# Fitting an antibody Fv to a TfoX N-terminal domain

The site on this TfoX N-terminal domain-containing protein from Micrococcus terreus posed a mixed chemical problem. Its helices and neighboring loops placed greasy side chains among acids and arginines, so a binder had to cover nonpolar surface without stranding charges.

Target sequence: MTTRADCPDSTGLRPSQAEYLLRTMIAGRTDVAGDVQEKTMFGQRAFMVRGALAVTIGTDGLLVRVDPDRSALLQGRPGAEPARMGQKSMGPSWIRVDTAVLDAEALADWLSEAIDYNDLLTLP

Starting Fv: VH: QVQLVQSGAEVKKPGASVKVSCKASGYTFSSYAYSWVRQAPGQGLEWMGWINTKLRLISYNQKLQGRVTMTTDTSTSTAYMELRSLRSDDTAVYYCARSIGLLDLFFAYWGQGTLVTVSS VL: DIVMTQSPDSLAVSLGERATINCKSSQSFPNNDEYPLPYTWYQQKPGQPPKLLIYWLSNRYSGVPDRFSGSGSGTDFTLTISSLQAEDVAVYYCQSSHGPTVTFGQGTKLEIK

Backbone model:
Amino acid sequence: MTTRADCPDSTGLRPSQAEYLLRTMIAGRTDVAGDVQEKTMFGQRAFMVRGALAVTIGTDGLLVRVDPDRSALLQGRPGAEPARMGQKSMGPSWIRVDTAVLDAEALADWLSEAIDYNDLLTLP
Amino acid sequence: QVQLVQSGAEVKKPGASVKVSCKASGYTFSSYAYSWVRQAPGQGLEWMGWINTKLRLISYNQKLQGRVTMTTDTSTSTAYMELRSLRSDDTAVYYCARSIGLLDLFFAYWGQGTLVTVSS
Amino acid sequence: DIVMTQSPDSLAVSLGERATINCKSSQSFPNNDEYPLPYTWYQQKPGQPPKLLIYWLSNRYSGVPDRFSGSGSGTDFTLTISSLQAEDVAVYYCQSSHGPTVTFGQGTKLEIK
Repeated sequence: MTTRADCPDSTGLRPSQAEYLLRTMIAGRTDVAGDVQEKTMFGQRAFMVRGALAVTIGTDGLLVRVDPDRSALLQGRPGAEPARMGQKSMGPSWIRVDTAVLDAEALADWLSEAIDYNDLLTLP
Repeated sequence: QVQLVQSGAEVKKPGASVKVSCKASGYTFSSYAYSWVRQAPGQGLEWMGWINTKLRLISYNQKLQGRVTMTTDTSTSTAYMELRSLRSDDTAVYYCARSIGLLDLFFAYWGQGTLVTVSS
Repeated sequence: DIVMTQSPDSLAVSLGERATINCKSSQSFPNNDEYPLPYTWYQQKPGQPPKLLIYWLSNRYSGVPDRFSGSGSGTDFTLTISSLQAEDVAVYYCQSSHGPTVTFGQGTKLEIK
């Protein structure tokens, strides 16, 4: 079966679709939109909010920076695993998510987790 | 079967406000982004903004200088656009449009348009 | 701010001949090797709302005849009508969706020569 060129909100997002949707979602978040900077980090597109990394997206999927106290709960979501750099764990704040199991709503939920934790890190 | 039906034409004086409605039918209202686009007589299309209520996302065209407010009412499946502090150059046909998907901005479905005339 | 520039502003083409409308974005999309560009084409006839023709650079929307095609790369993209029909007389608009911002080109009027 040949897939059409992708609709960004279809189930099973490719990393490039997720990147487009993340950019659109973050820009529509008036609480953070003025404080976002994009960078390329380790071949991934990183979204920095108020100087702190919130999410990255690339061929390895979505990397999400989350409240470490919520990590065990969040790792129960589809496609979520503790993030690793090589064989080494990056710690409880870092979750890698396979975009192939995400739709746009699930991606937005992950972004909200990242922004919630970013608020704790960056706001007075 | 997807339909967007807009409120009727309006005549306004400069300084007034106008609120245009866009009633959706034939699908689940809350899942999609709704965009507002206007077209002055004999001119091209100008994007005004979009809203996705389910995802709590909103974006406005900065050229409108904060004069526009977009809202939805999910209980009536209706999107609204309010433009305040009207000027004569706000005379246009105002369209609502719905995306193909949840957050794409490819407008497959359009309302019939609402003429707003602003004159002294 | 993103500017979308169409060329030509108007075009007259004989029935059955190829019509080509170009659009240029003032800004590129960063590092998007894996997906088509979010460029769109609309057709608008007098007294009607626009109709979606092409989305994601080259995908024809449902019901759009296969004589319509989109192509391009980077900041430059094209709508092609391979064999012009009488019902194709309209104004055509390009669009980009660059982040949260939607921008339309100024329009191209297509007529029968």

All structures and binding effects here were computed, and none was checked by experiment. Numbering runs sequentially along each chain rather than following an antibody scheme. Each candidate was built on, and compared with, the baseline, meaning the best design so far. The first baseline was the starting Fv, which had no reliable modeled pose.

## 1. Heavy-chain L55Y and L57D

L55Y and L57D in CDR-H2 were predicted to destabilize the complex. They replaced two leucines with an aromatic ring and an acid, but no dependable pose emerged to show which mattered.

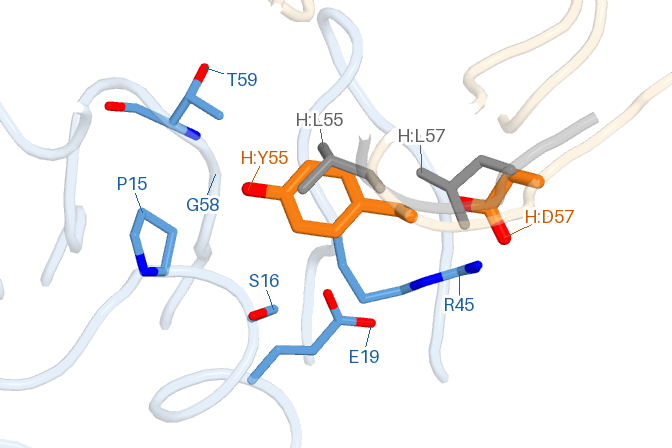
Heavy-chain L55Y and L57D near target Glu19 and Arg45, with the old binder overlaid on the new pose (old side chains gray, new orange, target residues blue). Each close-up shows one of several predicted models, with close polar atoms joined by dashes; a bond that most other predictions lack is treated as absent in the text.

## 2. Heavy-chain L103F and F106Y

Combining L103F and F106Y in CDR-H3 gave a predicted loss of stability. One added bulk and the other a hydroxyl, and the binding mode remained unresolved.

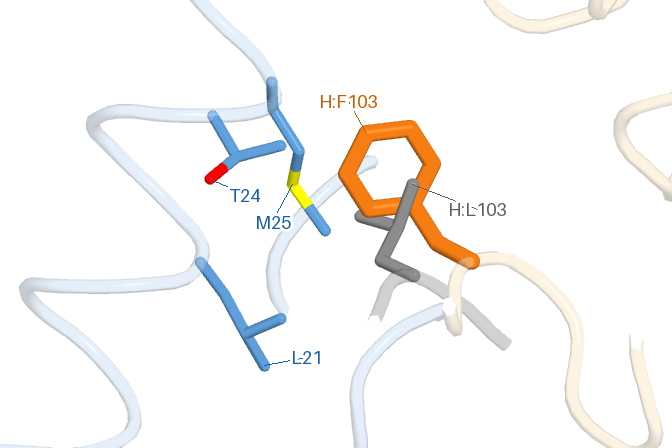
Heavy-chain L103F with target Leu21, Thr24 and Met25.

## 3. Heavy-chain L103F and light-chain Y35L

Heavy-chain L103F with light-chain Y35L was predicted to destabilize the complex. CDR-H3 gained a ring while CDR-L1 lost one, with no trustworthy contacts to explain the result.

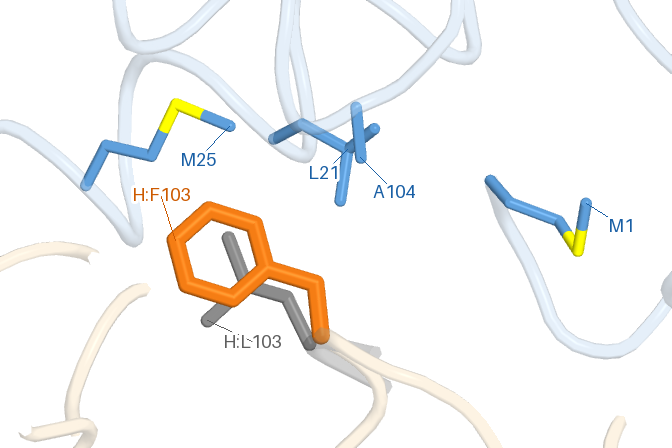
Heavy-chain L103F with target Leu21, Met25 and Ala104.

## 4. Heavy-chain L55N and light-chain G99T

Heavy-chain L55N and light-chain G99T lowered the predicted stability. They put an amide in CDR-H2 and a branched residue in CDR-L3, and the Fv's placement stayed uncertain.

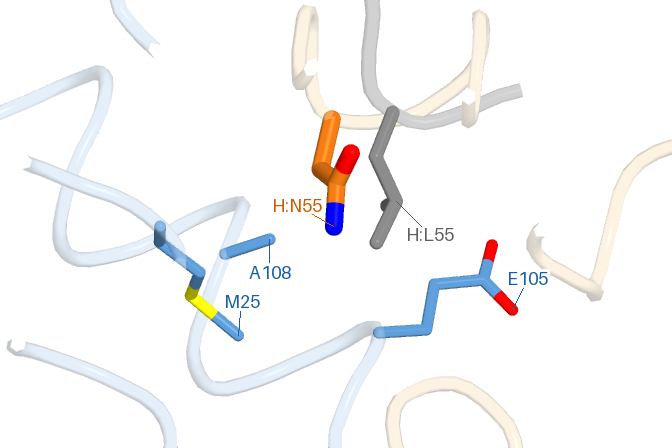
Heavy-chain L55N with target Met25, Glu105 and Ala108.

## 5. Light-chain Y35L and P100R

For Y35L in CDR-L1 plus P100R in CDR-L3, the prediction was a less stable complex. Arginine brought a long, positive side chain, but without a credible pose neither substitution could be blamed.

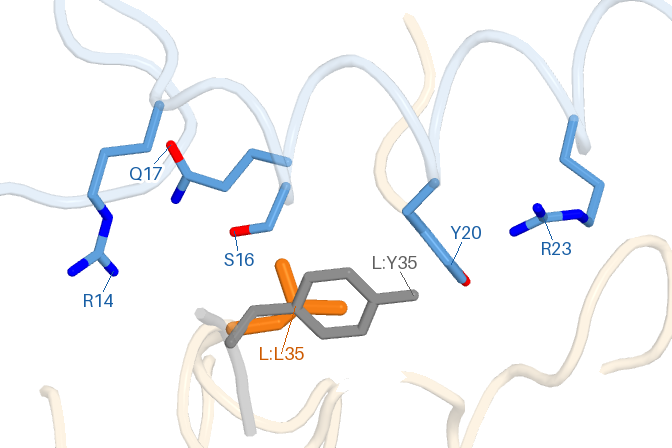
Light-chain Y35L with target Gln17, Tyr20 and Arg23.

## 6. Light-chain P30L

P30L in CDR-L1 was predicted to leave stability essentially unchanged. A pose did emerge, with Leu30 against target Arg23 and Arg45. Leucine can pack along arginine's hydrocarbon stem, but that brought no clear advantage, and the baseline stayed.

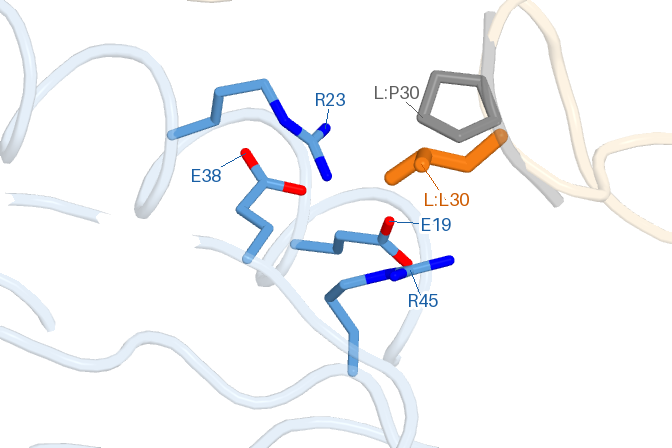
Light-chain P30L with target Arg23 and Arg45.

## 7. Heavy-chain L55V and L103Y

L55V in CDR-H2 and L103Y in CDR-H3 were together predicted to destabilize the complex. One side chain shrank and the other grew, leaving the docking too uncertain to interpret.

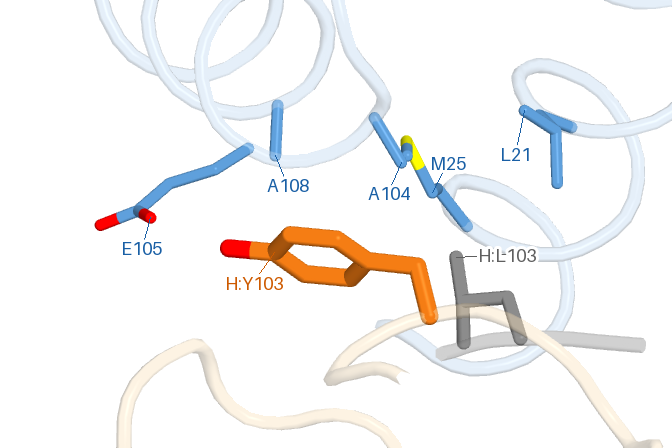
Heavy-chain L103Y with target Leu21, Met25 and Glu105.

## 8. Light-chain G99F

G99F in CDR-L3 made the predicted complex less stable. A large ring may have been hard to accommodate in place of glycine, though no firm pose supported that guess.

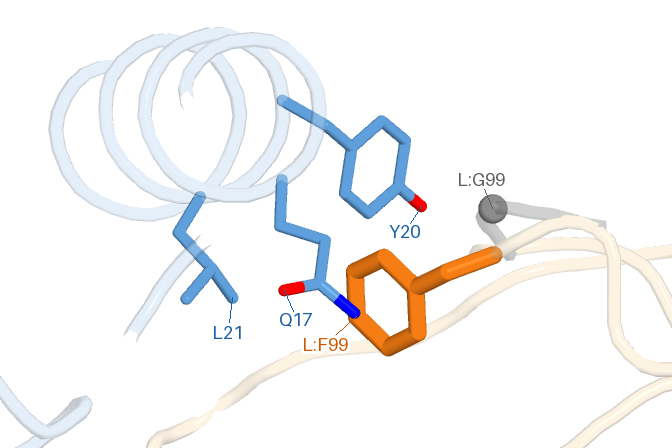
Light-chain G99F near target Gln17, Tyr20 and Leu21, with the old binder overlaid on the new pose.

## 9. Light-chain P100G

P100G in CDR-L3 was predicted to stabilize the complex greatly and became the baseline. The Fv now had a defined pose, yet Gly100 only grazed target Arg23, Thr24 and Ala27. Those contacts hardly explained the gain. More plausibly, exchanging rigid proline for small, flexible glycine let the loop settle beside the helix.

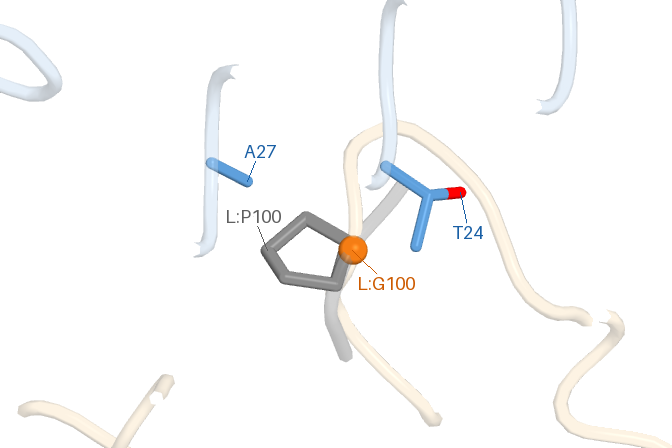
Light-chain P100G with target Thr24 and Ala27.

## 10. Heavy-chain L102E

L102E in CDR-H3 made little difference to predicted stability and was not kept. Leu102 had formed a backbone hydrogen bond to target Asp9. In the shifted pose, Glu102 merely brushed target Ala104 and Glu105, suggesting that an acid was tolerated here without adding much.

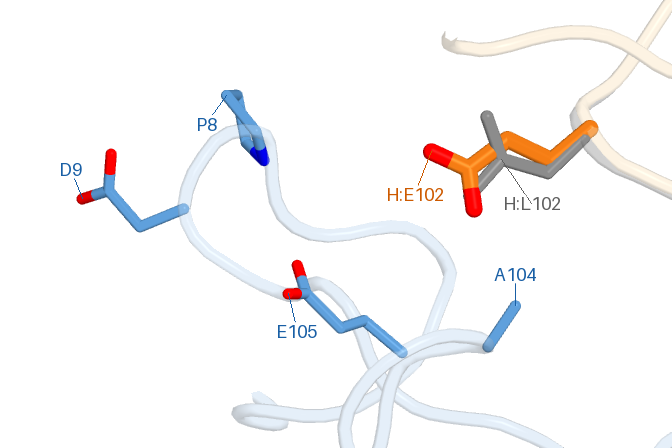
Heavy-chain L102E with target Asp9, Ala104 and Glu105.

## 11. Heavy-chain L55Y and light-chain G99S

Heavy-chain L55Y with light-chain G99S was predicted to stabilize the complex, and both entered the baseline. Heavy-chain Leu55 had rested on target Glu105, whereas Tyr55 packed on Ala108 and hydrogen-bonded to Asp109. Tyrosine's ring and hydroxyl plausibly suited this partly nonpolar, partly acidic patch.

Light-chain Gly99 had skimmed target Arg23 and Ala27, while Ser99 packed against Arg23. The pose shifted, and light-chain Trp56 gained contact with target Gln17. Neither substitution earned sole credit, and L55Y had fared poorly alongside L57D in the starting Fv.

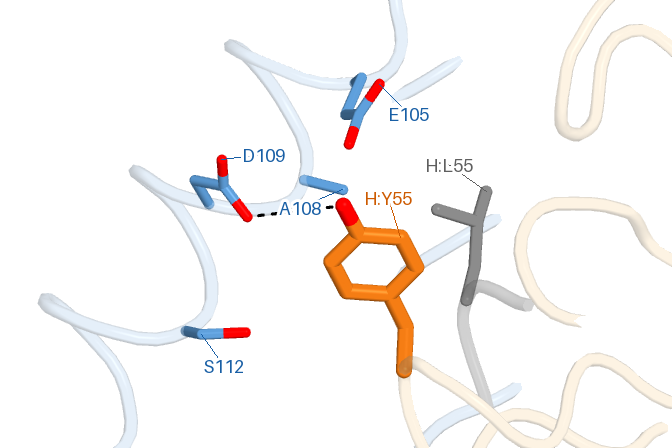
Heavy-chain L55Y with target Glu105, Ala108 and Asp109.

## 12. Light-chain E34V

E34V in CDR-L1 was predicted to be roughly neutral, so the baseline stood. Glu34 had only fleetingly met target Arg14, and Val34 made no lasting contact. This peripheral acid apparently contributed little.

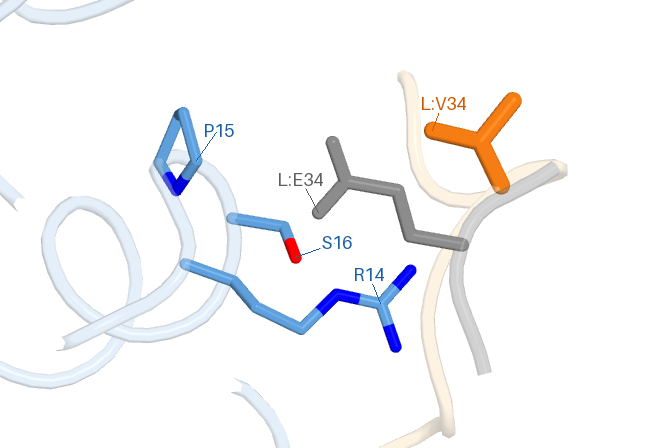
Light-chain E34V with target Arg14, Pro15 and Ser16.

## 13. Light-chain S97M

S97M in CDR-L3 was predicted to destabilize the complex severely. Met97 packed on target Tyr20, as Ser97 had, but the pose moved. Light-chain Phe29 lost target Tyr20, and heavy-chain Leu105 lost target Thr24. Heavy-chain Tyr55 gave up its hydrogen bond to target Asp109 and gained packing on Glu105. The longer methionine probably crowded a space sized for serine.

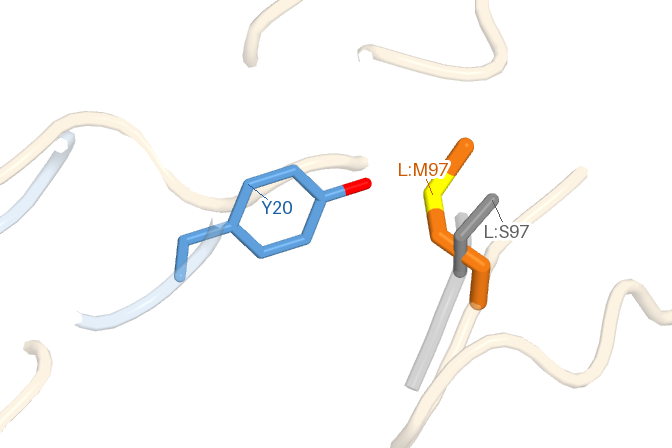
Light-chain S97M with target Tyr20.

## 14. Heavy-chain L103P and Y109V

L103P and Y109V in CDR-H3 caused a steep drop in predicted stability. Leu103 had covered target Thr24 and Met25, while heavy-chain Tyr109 had no consistent target contact. Afterward, no reliable pose remained. Proline restricts the backbone and lacks an amide hydrogen, so it may have distorted the loop, but Y109V could also have removed internal support.

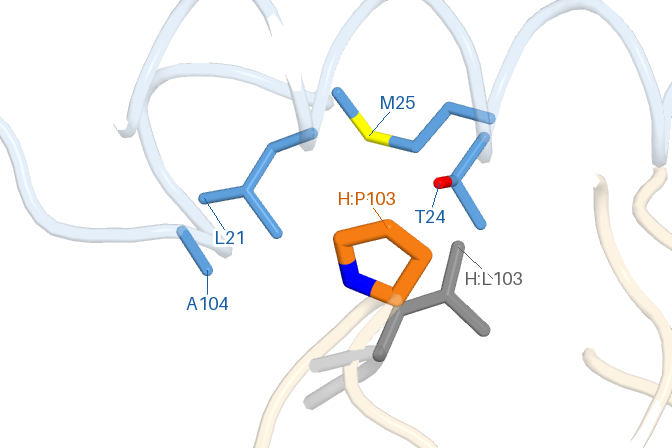
Heavy-chain L103P with target Leu21, Thr24 and Met25.

## 15. Heavy-chain Y55S and light-chain Y55R

Heavy-chain Y55S with light-chain Y55R was predicted to destabilize the complex sharply. The heavy-chain tyrosine had engaged target Ala108 and Asp109, and the light-chain tyrosine, a framework residue, had packed on target Cys7. With both rings gone, the Fv could not be placed dependably. Lost packing was a likely cause, though the two effects could not be separated.

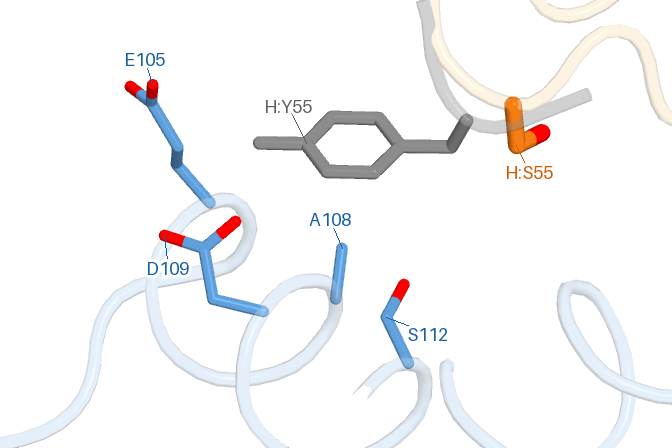
Heavy-chain Y55S near target Glu105, Ala108 and Asp109, with the variant overlaid on the earlier pose.

## 16. Heavy-chain L102E and L103V

L102E and L103V in CDR-H3 were predicted to stabilize the complex, and both were kept. Leu102 had packed on target Ala104 and Glu105, and Leu103 on Thr24 and Met25. Now Glu102 and Val103 each made a backbone hydrogen bond to target Asp9, with Val103 still against Met25.

Heavy-chain Ile100 gained packing on target Pro8. Heavy-chain Tyr55 traded its bond to target Asp109 for one to the Glu105 backbone, and packed on that residue too. Compact valine may have helped the loop approach Asp9. However, it was never tried alone, and L102E had been neutral on an earlier baseline.

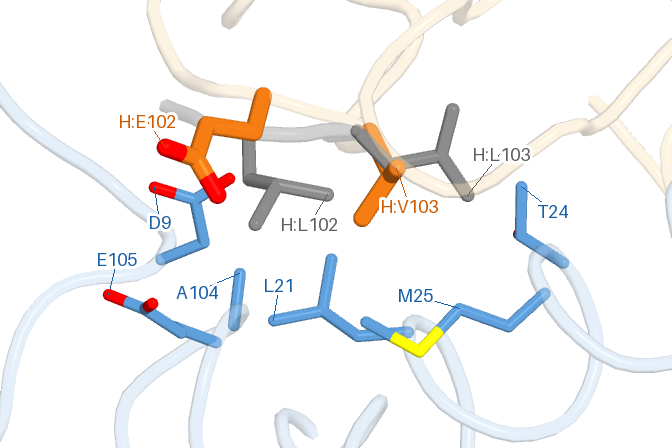
Heavy-chain L102E and L103V with target Asp9, Met25 and Glu105.

## What the predictions favored

Candidate 16 was the best overall, with a confident modeled interface and far greater predicted stability than the start. It carried heavy-chain L55Y, L102E and L103V, plus light-chain G99S and P100G.

Final Fv: VH: QVQLVQSGAEVKKPGASVKVSCKASGYTFSSYAYSWVRQAPGQGLEWMGWINTKYRLISYNQKLQGRVTMTTDTSTSTAYMELRSLRSDDTAVYYCARSIGEVDLFFAYWGQGTLVTVSS VL: DIVMTQSPDSLAVSLGERATINCKSSQSFPNNDEYPLPYTWYQQKPGQPPKLLIYWLSNRYSGVPDRFSGSGSGTDFTLTISSLQAEDVAVYYCQSSHSGTVTFGQGTKLEIK

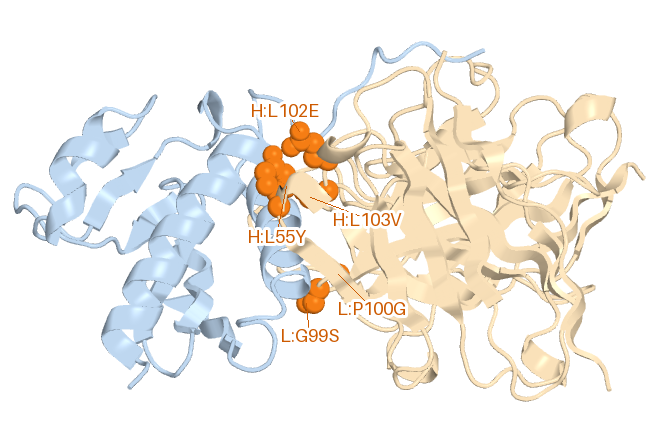
The final complex, with the target pale blue, the binder pale orange and substituted side chains as orange spheres.

The predictions favored nonpolar cover for target Pro8 and Tyr20. Heavy-chain Phe106 and light-chain Trp56 touched both, with light-chain Tyr55 on Pro8 and light-chain Phe29 and Pro38 on Tyr20. Heavy-chain Trp50, Leu57, Val103 and Leu105 covered the target's Thr24, Met25 and Gly28.

The acidic sites took polar partners. Target Asp9 bonded to the CDR-H3 backbone, despite a nearby like charge on heavy-chain Asp104. Target Glu105 formed a salt bridge with heavy-chain Lys54 and a backbone hydrogen bond with heavy-chain Tyr55.

In CDR-L3, the models preferred small residues: serine at 97 and 99, and above all glycine at 100. They argued against bulk at light-chain 97 and 99. On the weaker evidence of paired substitutions, they also disfavored aromatics or proline at heavy-chain 103, and removing the position 55 tyrosines from both chains.